# Mutating a minibinder against endoribonuclease YbeY

The target was endoribonuclease YbeY from Hyphomicrobium, and the starting design was a helical minibinder of 65 residues.

Target sequence: MSPVAPVTNAPPANGTDDAQADADPPISLDIDVVHEDGDWAAVAGADALVREAAAALAAELAPIEGEVCVALSSDAQVAELNGSYRGKPAPTNVLSFPAVPMLPVDGEPRFLGDIVLALETMRREAAELKLPVEHHMQHLAVHGILHLLGYDHETGEEAQVMESLEIRILARLGIPDPYAAAGELVENS

Starting binder: NMVIRMYIRMYYREYKHDARLARKYLNLFLYSSEEPEYNKRVVIQLLSQMRVLAKLIEDLLEKMQ

Modelled complex:
């Protein structure tokens, strides 16, 4: 019986693989946005904001493929989901529901699962942090999708990896580092 | 209640994804000479998963009023 071979991701490509400008676009996430609950008309362009956040995430993590459902919901629905799923109803800003585990089909996009955004908590947090609601919404969408992709923040090392990705993805959207030290915020005020 | 409908929609989205792939790989198995054993196994796996999802949805529907 042979020893376990090391897991090999695609090797780094150091050639001139951009010989043709505007080659095939990077593979992207397929996003379905559904309105479940809450007055989301209060957030102009909510569907587009989610799709832009997902596109920035896909560009940073390319090559990547998958289907994600983003549910725009309310604190009430999220609290009920949180209680049923995690055993204690509590408001939270975003929940992630990974798809049922299954063997992957080589070369095919996976259904990654659902994320659910809580409107009232999201808006309250944006106001408290003095952030544009659009920036906070896109951060939460990125955060939720990264959880579907298997990123987590249970340890300090995991948190640093996930937060570094969030910072890079949000930078593609023109959103400042959400984890910036307070000293840098004072310099801007 | 709102939670049961949400779970039904979640499972049904996953079911639809599996069905699209099952159709694709069944066509590959029936009409292509490439990798027939792999394509067949993929279809069987997807159908098995769809049966699980269908049962989950059925059980949730029976709980609704």
């Amino acid at each position: 019986m042979s020893p376990v071979a090391p897991v090999t991701n695609a090797p780094p490509a150091n050639g001139t693989d951009d010989a043709q400008a505007d080659a095939d676009p990077p593979i992207s996430l397929d996003i379905d946005v559904v309105h479940e609950d809450g007055d989301w008309a209060a957030v102009a362009g909510a569907d587009a904001l989610v799709r832009e956040a997902a596109a920035a995430l896909a560009a940073e993590l390319a090559p990547i493929e998958g289907e994600v459902c983003v549910a725009l919901s309310s604190d009430a629905q999220v609290a009920e989901l949180n209680g049923s799923y995690r055993g204690k109803p509590a408001p939270t800003n975003v929940l992630s529901f990974p798809a049922v585990p299954m063997l992957p089909v080589d070369g095919e996009p996976r259904f990654l699962g659902d994320i659910v955004l809580a409107l009232e908590t999201m808006r309250r947090e944006a106001a408290e942090l003095k952030l544009p609601v659009e920036h906070h919404m896109q951060h939460l969408a990125v955060h939720g999708i990264l959880h579907l992709l298997g990123y987590d923040h249970e340890t300090g090392e995991e948190a640093q990896v996930m937060e570094s990705l969030e910072i890079r993805i949000l930078a593609r959207l023109g959103i400042p580092d959400p984890y910036a030290a307070a000293g840098e915020l004072v310099e801007n005020s | 209640n709102m939670v049961i409908r949400m779970y039904i929609r979640m499972y049904y989205r996953e079911y639809k994804h599996d069905a699209r792939l099952a159709r694709k790989y069944l066509n590959l198995f029936l009409y292509s000479s490439e990798e027939p054993e792999y394509n067949k196994r993929v279809v069987i796996q997807l159908l098995s998963q769809m049966r699980v999802l269908a049962k989950l949805i059925e059980d949730l529907l029976e709980k609704m009023q």

All structures and binding changes here were computed rather than measured, and reflect how a model judged each variant's interface.

The binder's first helix supplied most of the contacts. It began against a target helix, crossed strands bearing the target's Phe97 and Asp114, and ended beside a long target loop that included Ala99 through Phe111. The second helix also leaned on that loop. Each round mutated the template, meaning the best design so far.

Round 1. Tyr25Leu replaced a first-helix tyrosine that rested against the target's Val105 and Glu108 and hydrogen-bonded to the latter. In the computational screen, it was predicted to weaken binding. The variant could not be placed reliably, perhaps because leucine offers neither the broad ring nor the hydroxyl that engaged the loop.

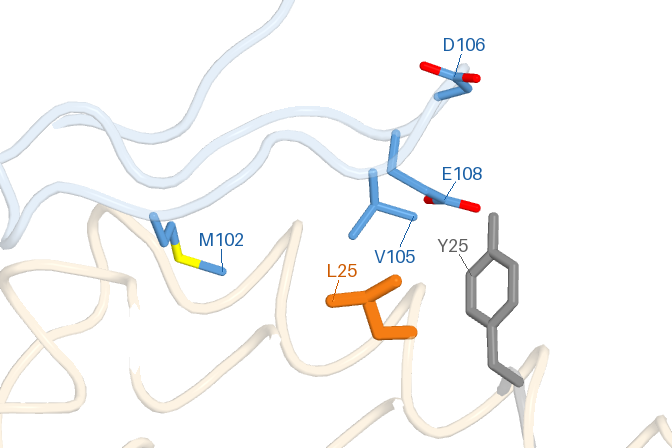
Tyr25Leu overlaid on the template's pose, with the old side chain gray, the new one orange, and target Met102, Val105, Asp106 and Glu108 blue. Here and below, any dashes link polar atoms that lie close in one sampled model; the text follows the consensus of the predictions, so the two can differ.

Round 2. Leu46Val shortened a second-helix residue that only grazed the target's Met102. The short version: likely no change in predicted binding. Valine grazed the same methionine, suggesting that little depended on the extra carbon. The template kept leucine.

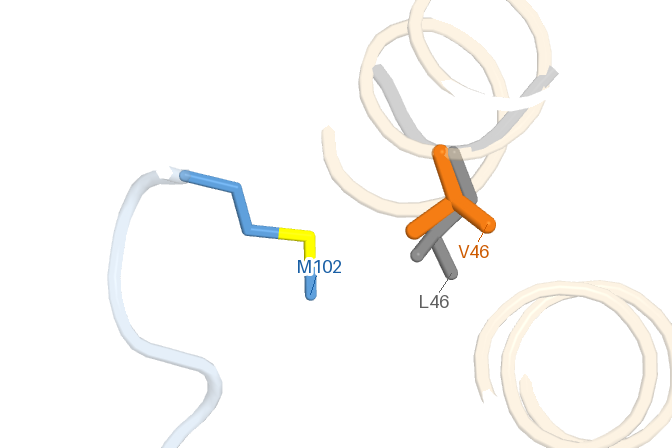
Leu46Val beside target Met102, with the old binder overlaid on the new pose.

Round 3. Met10Glu changed a first-helix methionine lying against the target's Phe97 and Asp114. The modeled complex suggested looser binding than the template's. No dependable pose emerged, and a carboxylate probably sits poorly between an aromatic ring and another acid.

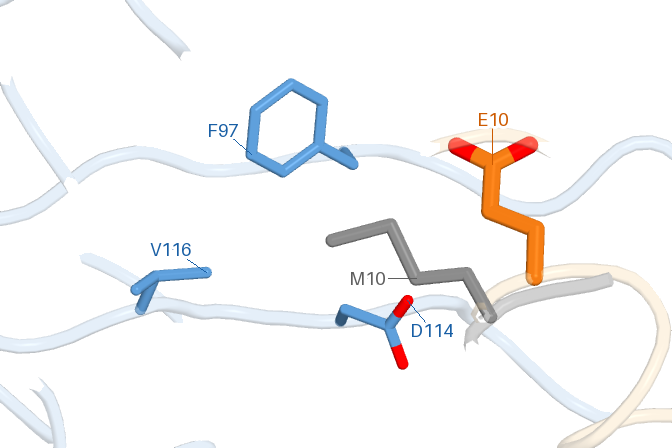
Met10Glu with target Phe97, Asp114 and Val116.

Round 4. Arg13Leu replaced a first-helix arginine that touched the target's Cys69 and Phe111 and formed a salt bridge with its Asp114. In summary, the prediction was a setback. The binder's placement became uncertain. Arginine can pack along its length while pairing charges at its tip, a combination this site plausibly needs.

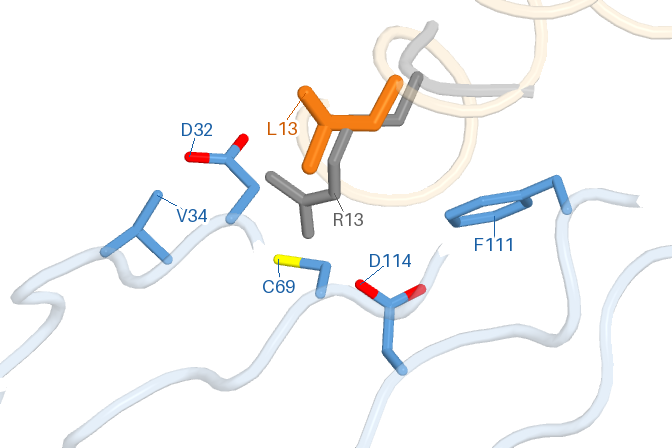
Arg13Leu with target Cys69, Phe111 and Asp114.

Round 5. Val3Tyr + Lys24Arg altered both ends of the first helix, where valine met the target's Glu80 and lysine made a salt bridge with its Glu108. The predicted binding verdict: worsened. The model found no convincing arrangement. Both replacements were bulkier and may have fitted poorly, but their effects could not be separated.

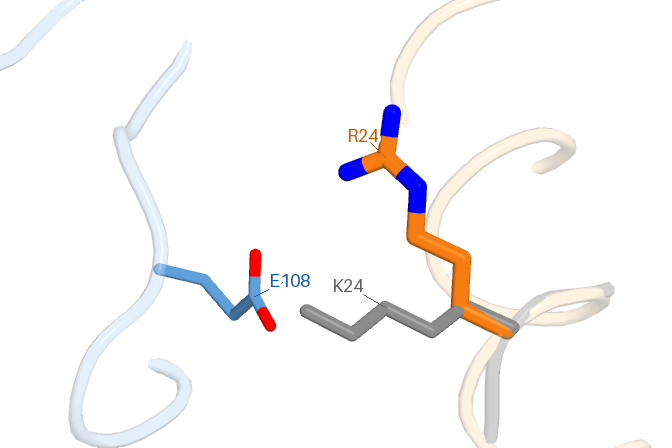
Lys24Arg near target Glu108, overlaid on the template's pose.

Round 6. Arg13Lys + Leu46Glu changed the arginine paired with the target's Asp114 and the leucine brushing its Met102. The screen predicted weaker binding, and gave no trustworthy pose. Lysine keeps the charge but lacks arginine's reach and flat tip, while glutamate puts a charge near a nonpolar stretch of loop. Either could have been responsible.

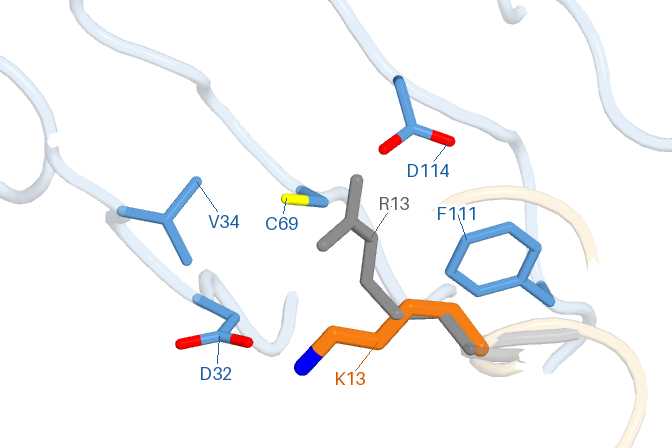
Arg13Lys near target Cys69, Phe111 and Asp114, overlaid on the template's pose.

Round 7. Leu21Phe + Leu53Ala enlarged a first-helix residue lying against the target's Glu108 and trimmed a second-helix residue that skimmed its Val100. In short, binding was expected to be worse. With the pose unresolved, crowding by the ring and loss of nonpolar surface both remained possible causes.

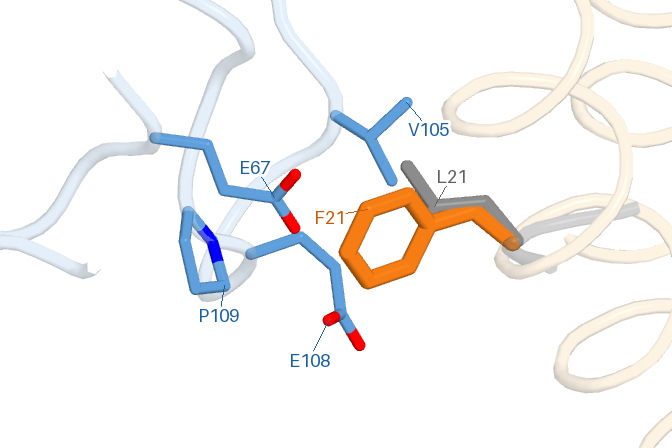
Leu21Phe near target Glu67, Val105, Glu108 and Pro109, overlaid on the template's pose.

Round 8. Lys24His swapped out the lysine that lay along the target's Glu108 and paired with its charge. Modeling suggested a looser hold on the target. The new contacts were uncertain, but histidine is shorter and mostly uncharged at neutral pH, so it probably could not maintain the salt bridge.

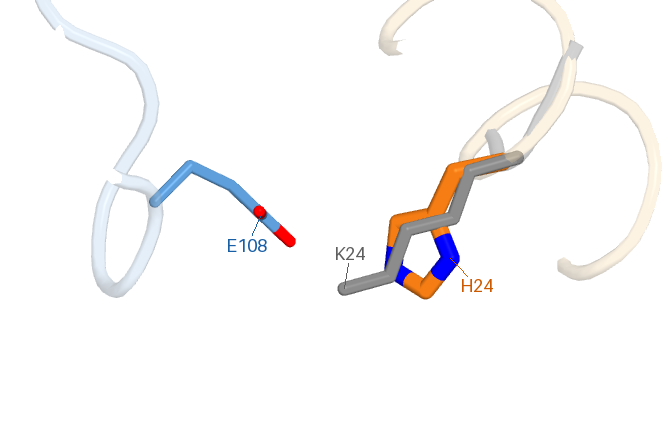
Lys24His near target Glu108, overlaid on the template's pose.

Round 9. Val3Lys + Lys24Arg revisited the binder residues touching the target's Glu80 and Glu108, respectively. The computed result was a setback, with no reliable placement. Offering positive charges to these acids was apparently not enough. Lys24Arg was shared with round 5, but without a test on its own it could not be blamed.

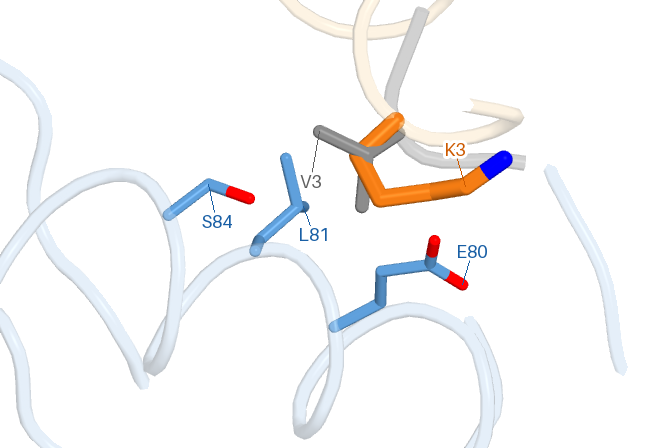
Val3Lys with target Glu80, Leu81 and Ser84.

Round 10. Val3Ile + Gln45Glu enlarged the valine beside the target's Glu80 and replaced a second-helix glutamine hydrogen-bonded to the backbone of its Leu103. The verdict on modeled binding: worsened. The binder had no clear position. Glutamate cannot donate a hydrogen bond as glutamine can, although isoleucine's bulk may also have mattered. The starting design remained the template.

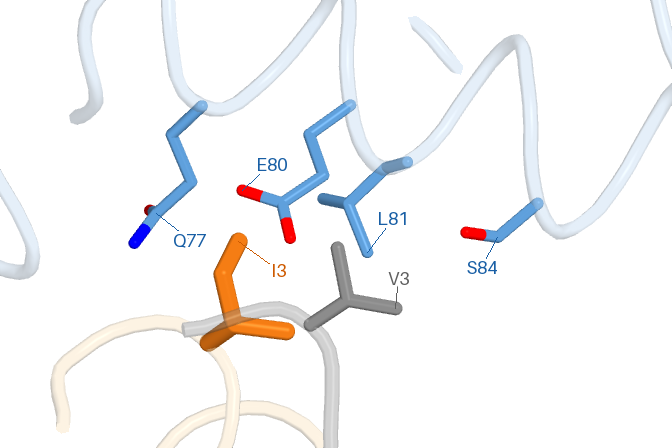
Val3Ile with target Gln77, Glu80, Leu81 and Ser84.

Round 11. Met2Phe + Glu14Gln changed two first-helix residues. The methionine touched the target's Gln77, while the glutamate lay against its Ala99, Val100 and Phe111 and hydrogen-bonded to the Val100 backbone. The screen predicted much stronger binding, and this variant became the template. Phe2 reached the target's Glu80 and Leu81 as well as Gln77, and Gln14 kept the glutamate's contacts. On the second helix, Leu46 gained packing with target Val105, Leu53 settled against target Met102, and Gln49 hydrogen-bonded to the target's Leu103 backbone. Meanwhile, binder Met6 lost target Val116, and binder Tyr38 lost its hydrogen bond to the target's Asp106 backbone. The gain could reflect broader packing by the ring, one less negative charge against an acidic target, or both.

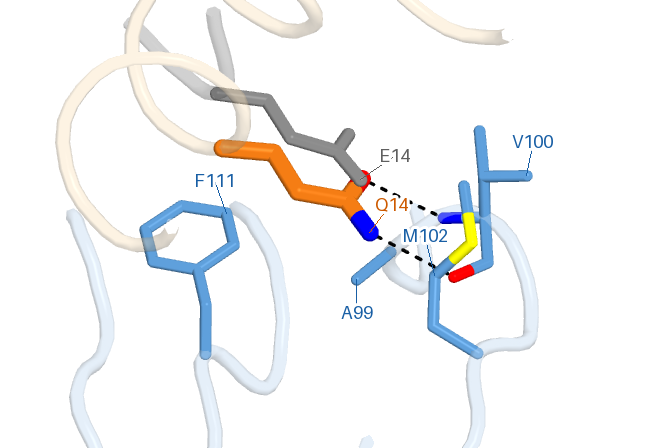
Glu14Gln with target Ala99, Val100, Met102 and Phe111.

Round 12. Lys24Trp put a large aromatic group in place of the lysine bridging to the target's Glu108. The short version from the model: likely worse binding. Tryptophan made only glancing contact with the target's Ala10, which presumably did not make up for the lost salt bridge.

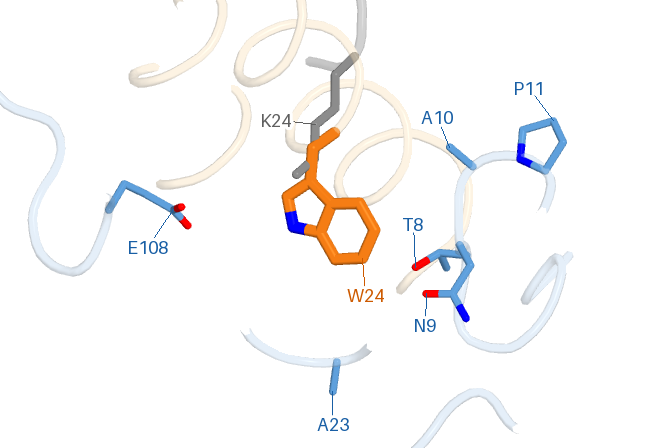
Lys24Trp with target residues including Ala10 and Glu108.

Round 13. Arg13Tyr + Leu21His replaced the arginine contacting the target's Cys69, Phe111 and Asp114, along with the leucine against its Glu108. The model suggested far looser binding than the template's, and could not settle on a pose. Losing the salt bridge to Asp114 would fit round 4, though histidine may have added to the cost.

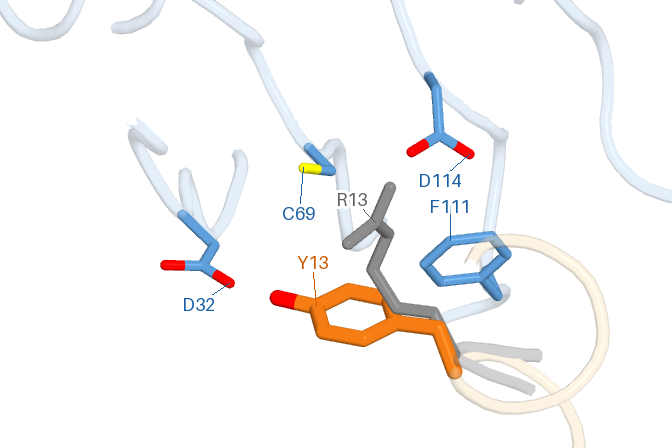
Arg13Tyr near target Asp32, Cys69, Phe111 and Asp114, overlaid on the template's pose.

Round 14. Arg9Lys exchanged one positive residue for another at the first helix's salt bridge with target Glu36. In summary, this was a predicted improvement, and it joined the template. Lysine formed the same bridge, so the contacts did not explain the gain.

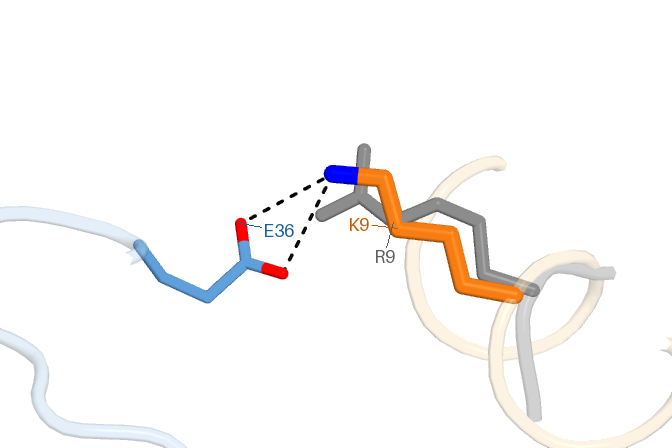
Arg9Lys with target Glu36.

Round 15. Gln14Ile replaced the glutamine nestled among the target's Ala99, Val100 and Phe111. The computed binding verdict: greatly worsened. No credible pose remained. Glutamate and glutamine had both hydrogen-bonded to the Val100 backbone, which isoleucine's side chain cannot do, so this greasy-looking site probably needs a polar tip.

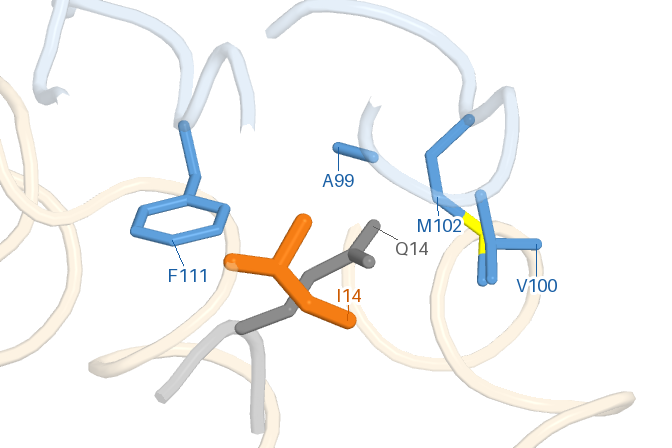
Gln14Ile near target Ala99, Val100, Met102 and Phe111, overlaid on the template's pose.

Round 16. Asp18Glu lengthened a first-helix residue that had no consistent contact with the target. The screen predicted stronger binding, and the mutation was kept. Glu18 just brushed the target's Met102, while binder Lys24 regained packing against target Glu108. A small adjustment along the loop may have helped, but the contacts offered no firm explanation.

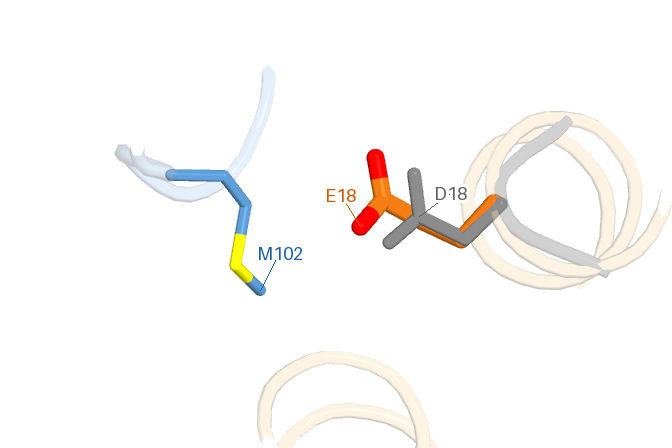
Asp18Glu with target Met102.

The best design overall carried Met2Phe + Arg9Lys + Glu14Gln + Asp18Glu. It was predicted to bind far better than the start, with a confidently modeled interface.

Final binder: NFVIRMYIKMYYRQYKHEARLARKYLNLFLYSSEEPEYNKRVVIQLLSQMRVLAKLIEDLLEKMQ

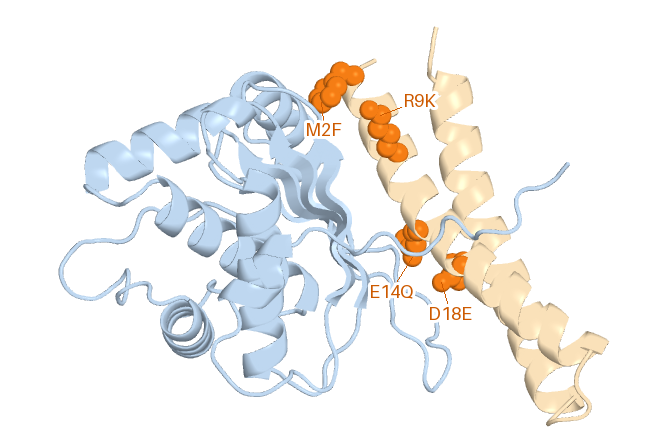
The final complex, with the target pale blue, the binder pale orange, and side chains that differ from the start as orange spheres.

So what does this target want? The predictions favored a helix that meets its acids with particular positive residues: binder Lys9 for target Glu36, Arg13 for Asp114, and Lys24 for Glu108. Nonpolar packing accompanied them, with binder Phe2 on the target helix, Met10 on target Phe97, and Tyr25 on the long loop. Binder position 14 suited a polar side chain able to bond to the loop's backbone, although glutamine's advantage was seen only together with Phe2. At position 18, glutamate was preferred to aspartate.

Binder Gln45 and Gln49 held the loop's backbone from the second helix, and binder His17 and Arg20 engaged target Glu67, though none was tested alone. The predictions argued against an acid at binder position 10, leucine at 13 or 25, isoleucine at 14, and aromatic rings at 24. Even a swap that preserves charge deserves a test, since two such swaps improved predicted binding here.